The target is an SCP2 domain-containing protein from Myxococcota.

Target sequence: MWVMTTAREIMNDAQAKIQQKPDEARLVGAIYKFVLEGDDGGTWIVDLTDSPSVEERDGESPCTIKMSTSDFVSMMTGSESPQVLFFAGKLHIDGDVMLALRLQSLRQLLSS

Starting minibinder: SPELSMAEHARRMIGLSQRALAQMKRMAAERGGPDEDSDREFEDASALLGNDLLYLARRAERLDDPEAARAAREARRVKGELEEFVRSL

Here is the predicted structure of the unmutated complex.
């Protein structure tokens, strides 16, 4: 039996990981908002500042990443790079571009 | 549209690169002088963006399409601006 990986499972695992390694999360030192569309979608705030957390909620963020849940899963599992998704029009960036350029590092932190 | 043309891909990277360059120039102007950590970040970001711009320009140049050719010229121009910014650090 195959277990499907969902965006929600990835976000729950990311929360658990940053609670185990809060100092590594703080090295990123930024807040991201992910707006995931499609099945199992929603809005998450990934706060990697003083009190790291991954929470399903809306809020203020300097960098908003919008994409489908399936593209998010592909990115976080390593099947697709953030750069390829961006220039294909599957990943949208609103706000701080320098934070968006850190998505490879963020992915490595959250999905190792 | 479900699939972007090569010209549209190039224009997306041009727009992102111009946003990033404008932001980096503001950060450099506001930091109060040279700083090794921010200089490295600017250099790394500029190299990443420049490589993507060049990649898309080369692909667009292979098309027999005036719109793609214009996008490729613009991508190369913005790559040059990124290089000039890095040299100014």
């Amino acid at each position: 039996m195959w277990v499907m990986t969902t965006a929600r499972e990835i976000m729950n695992d990311a929360q658990a990981k940053i609670q185990q390694k809060p100092d590594e999360a703080r090295l990123v030192g930024a807040i991201y908002k992910f707006v995931l569309e499609g099945d199992d979608g929603g809005t998450w705030i990934v706060d990697l500042t003083d009190s790291p957390s991954v929470e399903e909620r809306d809020g203020e963020s300097p960098c908003t990443i919008k994409m489908s849940t399936s593209d998010f899963v592909s990115m976080m599992t390593g099947s697709e790079s953030p750069q390829v998704l961006f220039f294909a029009g599957k990943l949208h960036i609103d706000g701080d571009v320098m934070l968006a350029l850190r998505l490879q590092s963020l992915r490595q932190l959250l999905s190792s | 549209s479900p699939e972007l043309s090569m010209a549209e891909h190039a224009r997306r990277m041009i727009g992102l690169s111009q946003r990033a360059l404008a932001q980096m120039k503001r950060m450099a102007a506001e930091r109060g002088g040279p700083d090794e950590d921010s200089d490295r970040e600017f250099e790394d970001a500029s190299a990443l963006l420049g490589n993507d711009l060049l990649y898309l320009a080369r692909r667009a140049e292979r098309l027999d399409d005036p719109e793609a050719a214009r996008a490729a010229r613009e991508a190369r121009r913005v790559k040059g601006e990124l290089e000039e910014f890095v040299r100014s650090l």

Every structure here is computed, and every effect on binding is judged from those models rather than measured.

## Round 1: position 81

Problem: What does E81R, in the binder's third helix, do to the starting design?

Solution: Predicted affinity rises, and E81R is carried forward. Neither side chain steadily touches the target, and binder H9 even loses its hydrogen bond to the backbone of target F87. The contacts do not explain the gain.

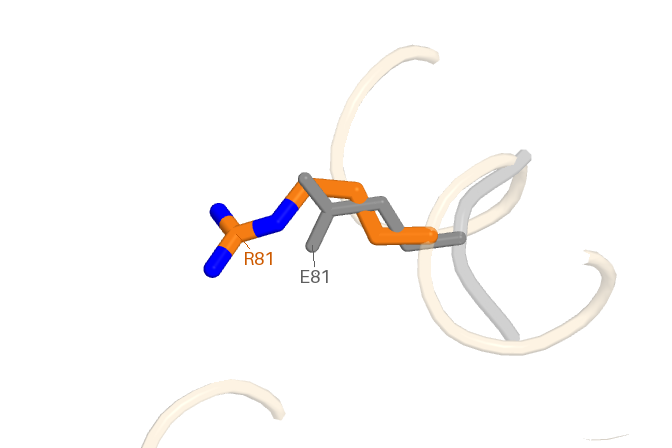
E81R, with the old side chain gray and the new one orange; target residues, blue in these close-ups, are too distant to be drawn. Only one of the repeated predictions is pictured each time, with dashes for its possible hydrogen bonds; some don't hold up in repeat predictions, and the text doesn't count them.

## Round 2: position 52

Problem: How does D52T, in the binder's second helix, compare with the best design so far?

Solution: It scores far below it. Aspartate rests against target F87, whereas threonine only grazes target Q83 and F87. Binder L4 also leaves target A88, and binder R12 loses its side-chain packing with target F86 and its hydrogen bond to the L91 backbone. The branched side chain may shift how the binder sits.

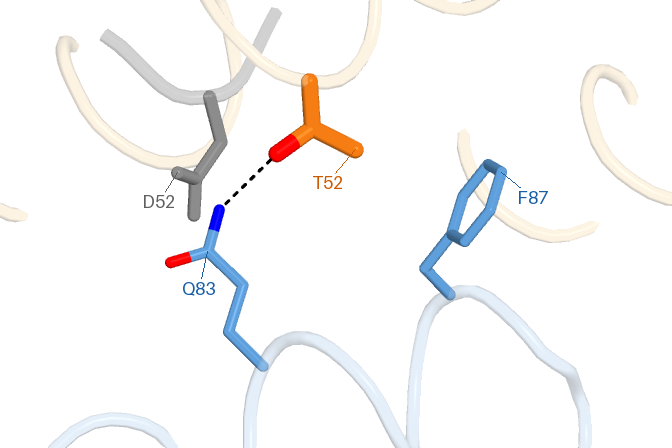
D52T with target Q83 and F87.

## Round 3: position 19

Problem: What happens with R19I, in the binder's first helix?

Solution: Predicted affinity falls sharply. Arginine donates hydrogen bonds to the backbone of target I93 and G95 and lies against V97. Isoleucine's side chain cannot form such bonds, which may be why the variant has no reliably modelled binding position.

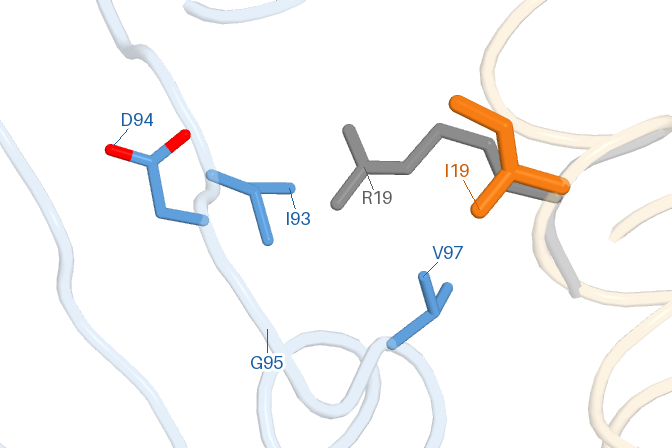
R19I, laid onto the earlier design's pose, with target I93, D94, G95 and V97.

## Round 4: position 12

Problem: How does R12P, in the binder's first helix, fare?

Solution: It is predicted to be deleterious. Arginine hydrogen-bonds to the backbone of target F86 and L91 and nestles against F86 and G89. Proline keeps only the nonpolar contact with F86, and binder L4 loses target A88. The missing bonds probably matter, and proline may also strain the helix.

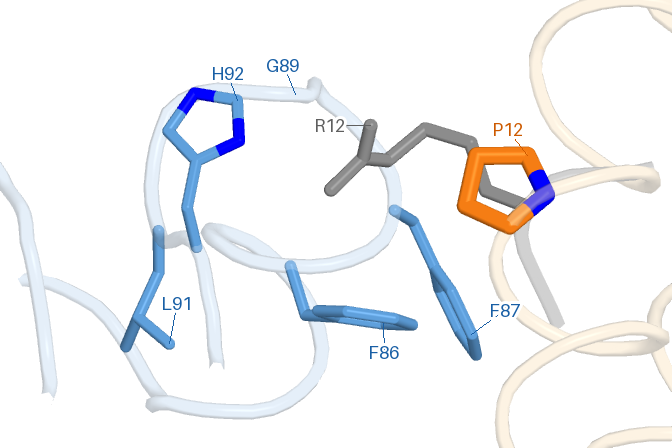
R12P with target F86, F87, G89 and L91.

## Round 5: position 36

Problem: What is the effect of E36P, in the binder's second helix?

Solution: It is predicted to be neutral and is not kept. Neither residue makes lasting contact with the target. This position lies near the start of its helix, where proline is often tolerated.

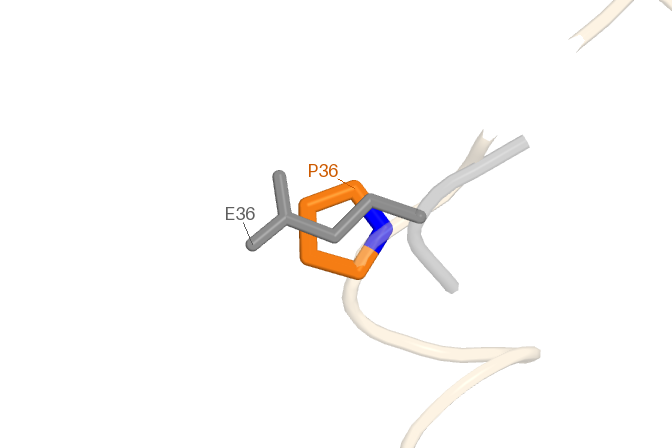
E36P, with no target residue close enough to be drawn.

## Round 6: positions 19 and 37

Problem: What does R19K+D37A do, changing the binder's first and second helices together?

Solution: The variant is expected to be a much weaker binder. Lysine keeps the positive charge and the contact with target V97, but loses the bonds to the I93 and G95 backbone. Position 37 stays clear of the target, and a new hydrogen bond from binder D52 to target Q83 does not compensate. Arginine's longer, forked head probably matters, although D37A may share the cost.

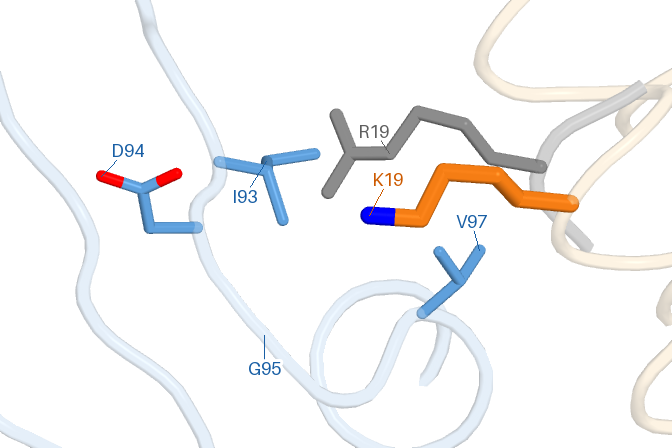
R19K with target I93, D94, G95 and V97.

## Round 7: position 12

Problem: How does the binder respond to R12Y?

Solution: Predicted affinity drops steeply. Tyrosine still hydrogen-bonds to the backbone of target F86 and touches F87 and G89, while binder H9 regains its bond to the F87 backbone. However, the bond to target L91 disappears, as it does with proline. Bridging the F86 and L91 backbones seems to suit arginine's several donor groups.

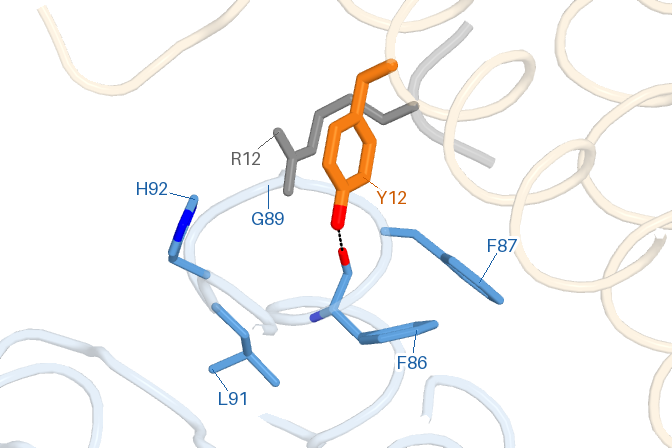
R12Y with target F86, F87, G89 and L91.

## Round 8: position 19

Problem: Where does R19M rank against the best design so far?

Solution: It scores far lower, and the model cannot place it on the target with confidence. Methionine is long and flexible like arginine, but has no donor for the backbone of target I93 and G95. Length alone appears insufficient.

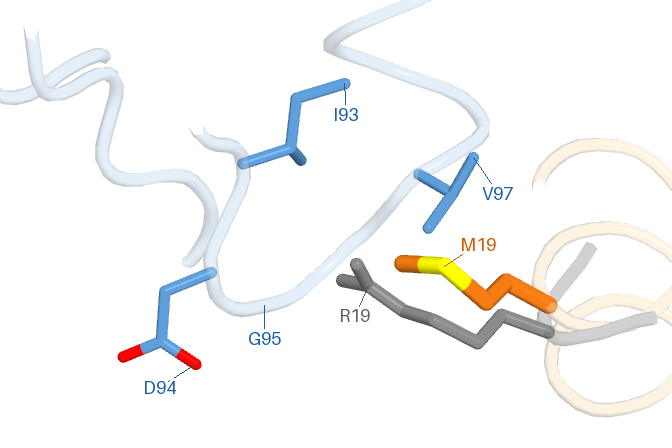
R19M with target I93, D94, G95 and V97.

## Round 9: positions 4 and 9

Problem: What comes of L4Y+H9I, in the binder's opening loop and first helix?

Solution: Predicted affinity falls. Tyrosine keeps leucine's contact with target A88 and adds G89, while binder R12 loses G89. Isoleucine touches target F87 but, unlike histidine, not A88. Binder D52 gains a hydrogen bond to target Q83. The tyrosine may crowd R12, but the effects of the two replacements cannot be separated.

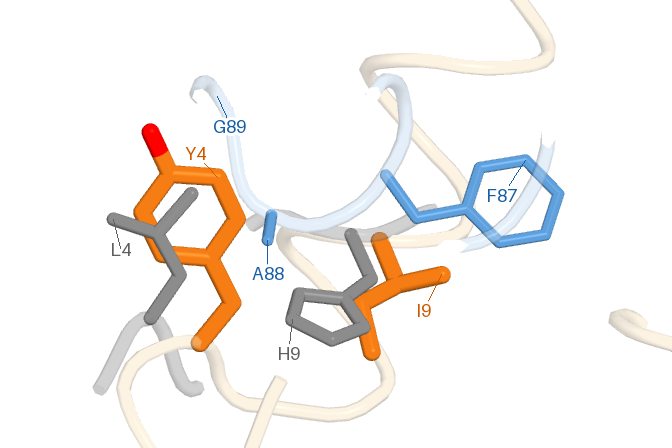
L4Y+H9I with target F87, A88 and G89.

## Round 10: position 19

Problem: What follows from the charge reversal R19E?

Solution: It is predicted to be strongly deleterious, leaving the binder's placement uncertain. Glutamate cannot donate arginine's hydrogen bonds to the backbone of target I93 and G95. Its negative charge may also be unwelcome near target D94 and D96.

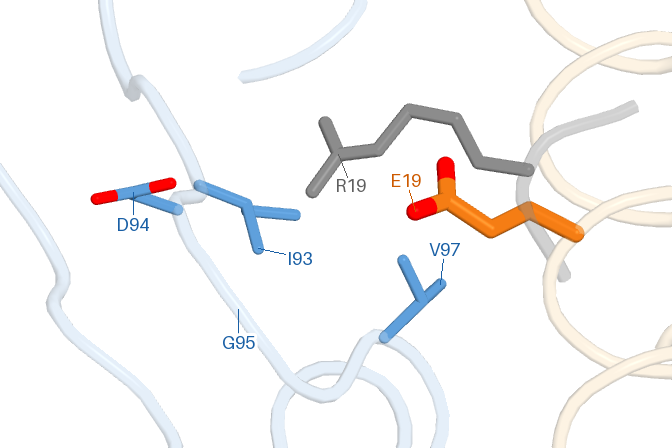
R19E with target I93, D94, G95 and V97.

## Round 11: position 52

Problem: How does D52N compare with the best design so far?

Solution: It scores below it, though by less than D52T. Asparagine has nearly the shape of aspartate and still leans on target F87, so the contacts do not explain the loss. Both replacements remove a negative charge, which may contribute, while preserving the shape may limit the damage.

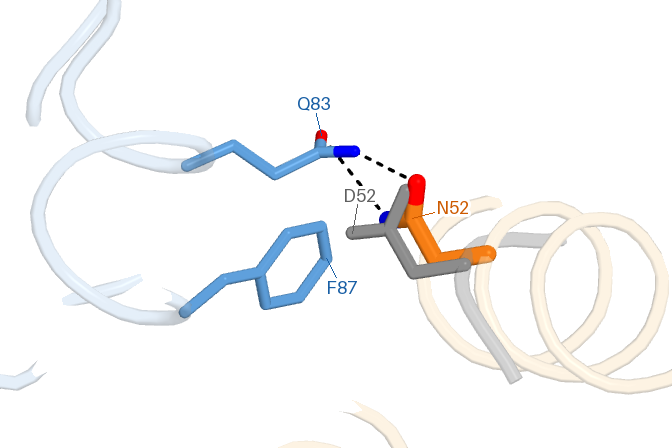
D52N with target Q83 and F87.

## Round 12: positions 16 and 49

Problem: What happens with L16E+L49R, in the binder's first and second helices?

Solution: Much weaker binding is predicted, and no dependable complex emerges. Binder L16 normally covers target F86, I93 and V97, and binder L49 meets target L101. Burying charges against this hydrophobic surface is probably costly, though either replacement could be responsible.

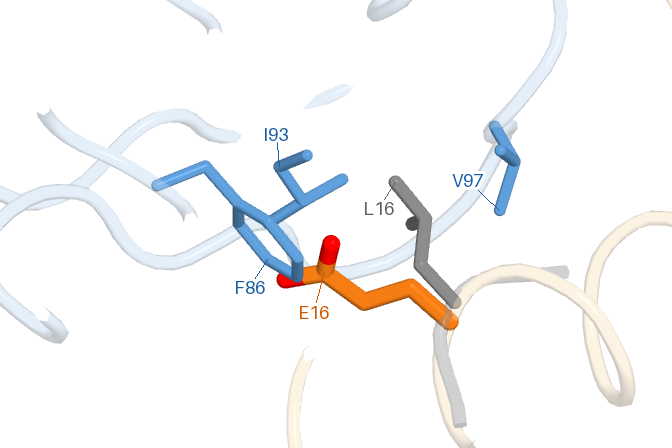
L16E, laid onto the earlier design's pose, with target F86, I93 and V97.

## Round 13: positions 3 and 9

Problem: What comes of E3D+H9K, in the binder's opening loop and first helix?

Solution: The variant is expected to be a stronger binder and becomes the best design so far, with E81R retained. Position 3 has no steady contact before or after. Lysine lies against target F87 but gives up histidine's contact with A88. Its long carbon chain may suit the aromatic ring while its charge stays in water, but no new contact explains the gain, and neither replacement can be credited alone.

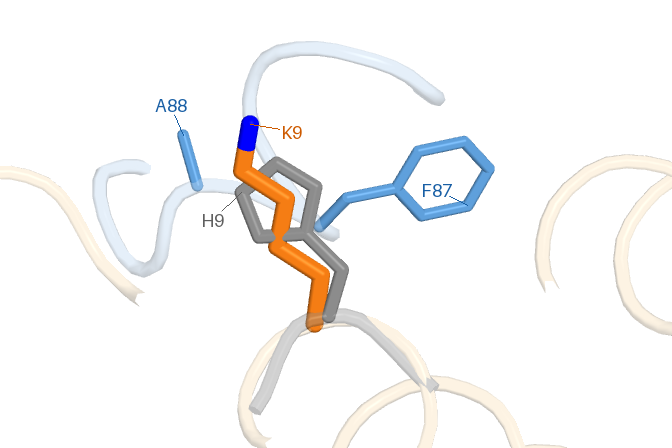
H9K with target F87 and A88.

## Round 14: position 19

Problem: How does R19T fare in this updated design?

Solution: Predicted affinity declines. Threonine still touches target V97 but loses the bonds to the I93 and G95 backbone, presumably because it is too short. Binder L16 also loses target I93. The contacts do not show why the penalty is milder than in earlier rounds at this position, which used a different parent design.

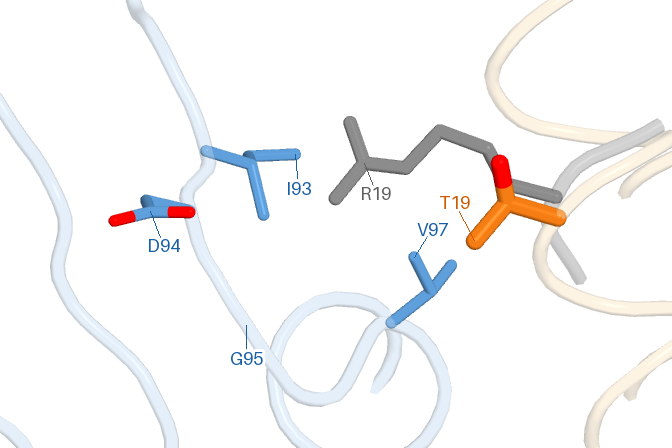
R19T with target I93, D94, G95 and V97.

## Round 15: positions 4 and 49

Problem: What is the effect of L4G+L49I on the binder?

Solution: The pair scores far below the best design so far, with no trustworthy bound arrangement. Glycine removes the side chain that meets target A88, and isoleucine branches closer to the backbone than the leucine that meets target L101. Either change could loosen the fit.

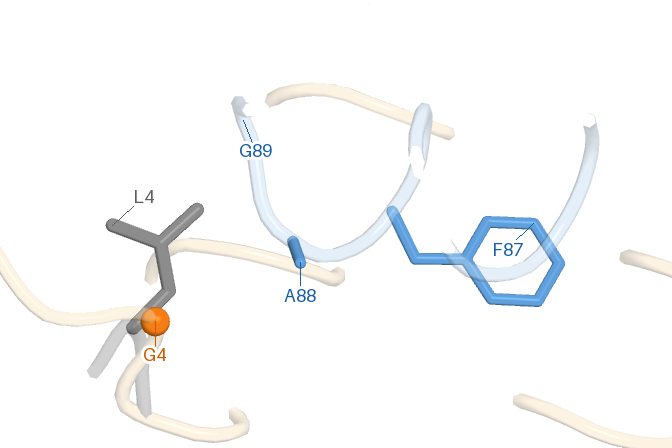
L4G, laid onto the earlier design's pose, with target F87, A88 and G89.

## Round 16: positions 4 and 49

Problem: And what about L4K+L49F?

Solution: This pair is predicted to be deleterious. Lysine loses leucine's contact with target A88, while phenylalanine keeps target L101 and adds V97. Binder L48 loses L101, and binder R12 trades its bonds to the target F86 and L91 backbones for a bond to the F87 backbone. The larger ring, the lost loop contact or both may shift the binder.

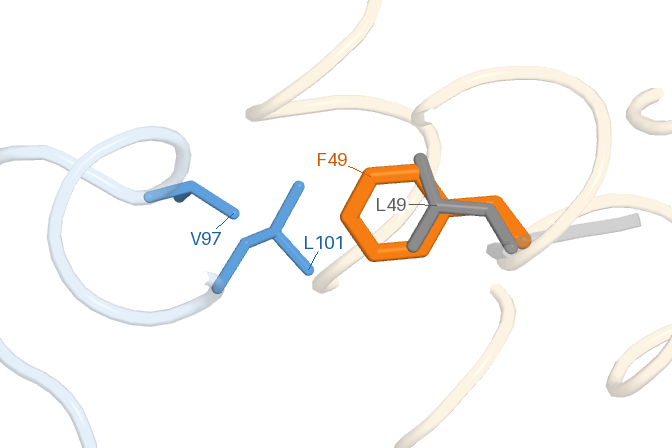
L49F with target V97 and L101.

## Round 17: positions 4 and 49

Problem: How does the binder respond to L4Y+L49R?

Solution: Predicted affinity plunges, and the model finds no convincing way to dock the variant. The replaced leucines normally touch target A88 and L101. L4Y still allows a modelled complex in round 9, whereas both variants carrying L49R lack a reliable one. That suggests, without proving, that a charge fits poorly beside target L101.

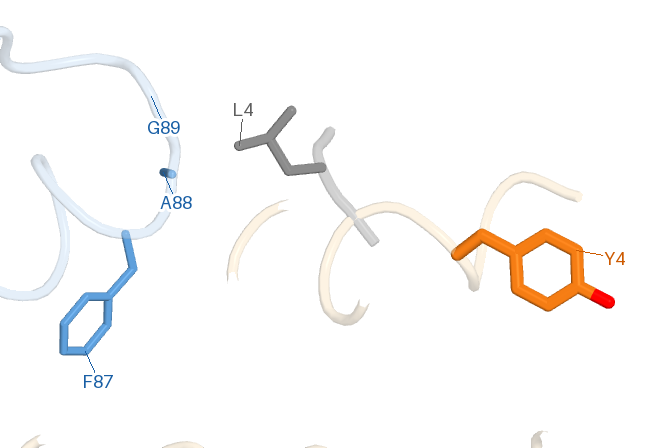
L4Y, laid onto the earlier design's pose, with target F87, A88 and G89.

## Round 18: positions 16 and 20

Problem: What does L16W+A20V do in the binder's first helix?

Solution: The variant is expected to bind far more weakly, and its position on the target is unresolved. Binder L16 fits against target F86, I93 and V97, with binder A20 also against V97. Both replacements stay hydrophobic but add bulk, so crowding by one or both is plausible.

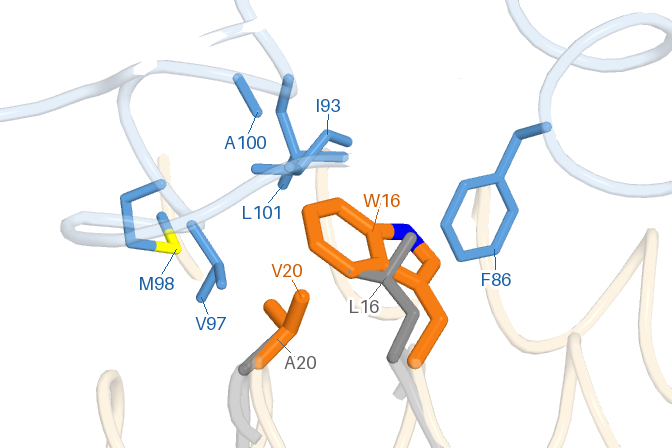
L16W+A20V with target F86, I93, V97, M98 and L101.

## What the predictions favor

The best design overall carries E3D+H9K+E81R and scores far above the starting design, with a confidently modelled interface.

Final sequence: SPDLSMAEKARRMIGLSQRALAQMKRMAAERGGPDEDSDREFEDASALLGNDLLYLARRAERLDDPEAARAAREARRVKGRLEEFVRSL

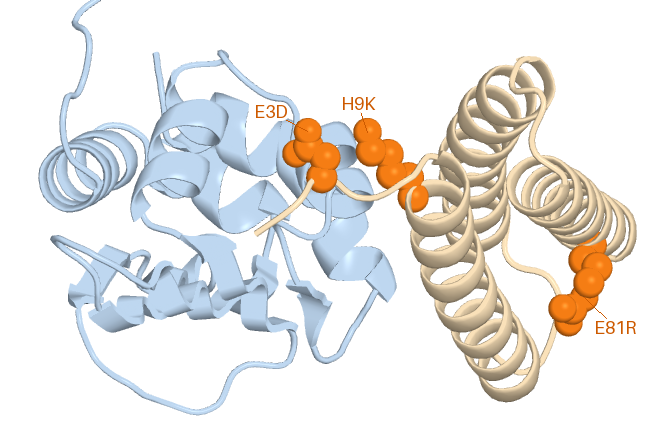
The final complex, with the target pale blue, the binder pale orange and the side chains that differ from the start as orange spheres.

The predictions favor arginines at binder positions 12 and 19. R12 bonds to the backbone of target F86 and L91, and R19 to that of I93 and G95. Every variant replacing either one scores lower, even when it keeps the charge or some of the bonding.

Around these, the models favor closely fitted hydrophobic side chains: binder L16 against target F86, I93 and V97, a small A20 against V97, L49 against L101, and L4 against A88. The evidence for these comes from paired replacements. Beside target F87, aspartate is preferred at binder position 52, and lysine at position 9 is favored in combination with E3D.

Other contacts in the final model go untested. Binder M13, Y55 and L56 surround target F87, and binder L48 touches target L101. Binder Q23, M24, E41 and A45 meet target M98. Binder Q23 also hydrogen-bonds to target D96 and the V97 backbone, and binder E41 forms a salt bridge with target R102.

The predictions argue against removing either arginine, replacing D52, or adding charge or bulk at the hydrophobic center. The favorable changes all lie at the edge of the interface or away from it, and leave these central side chains in place.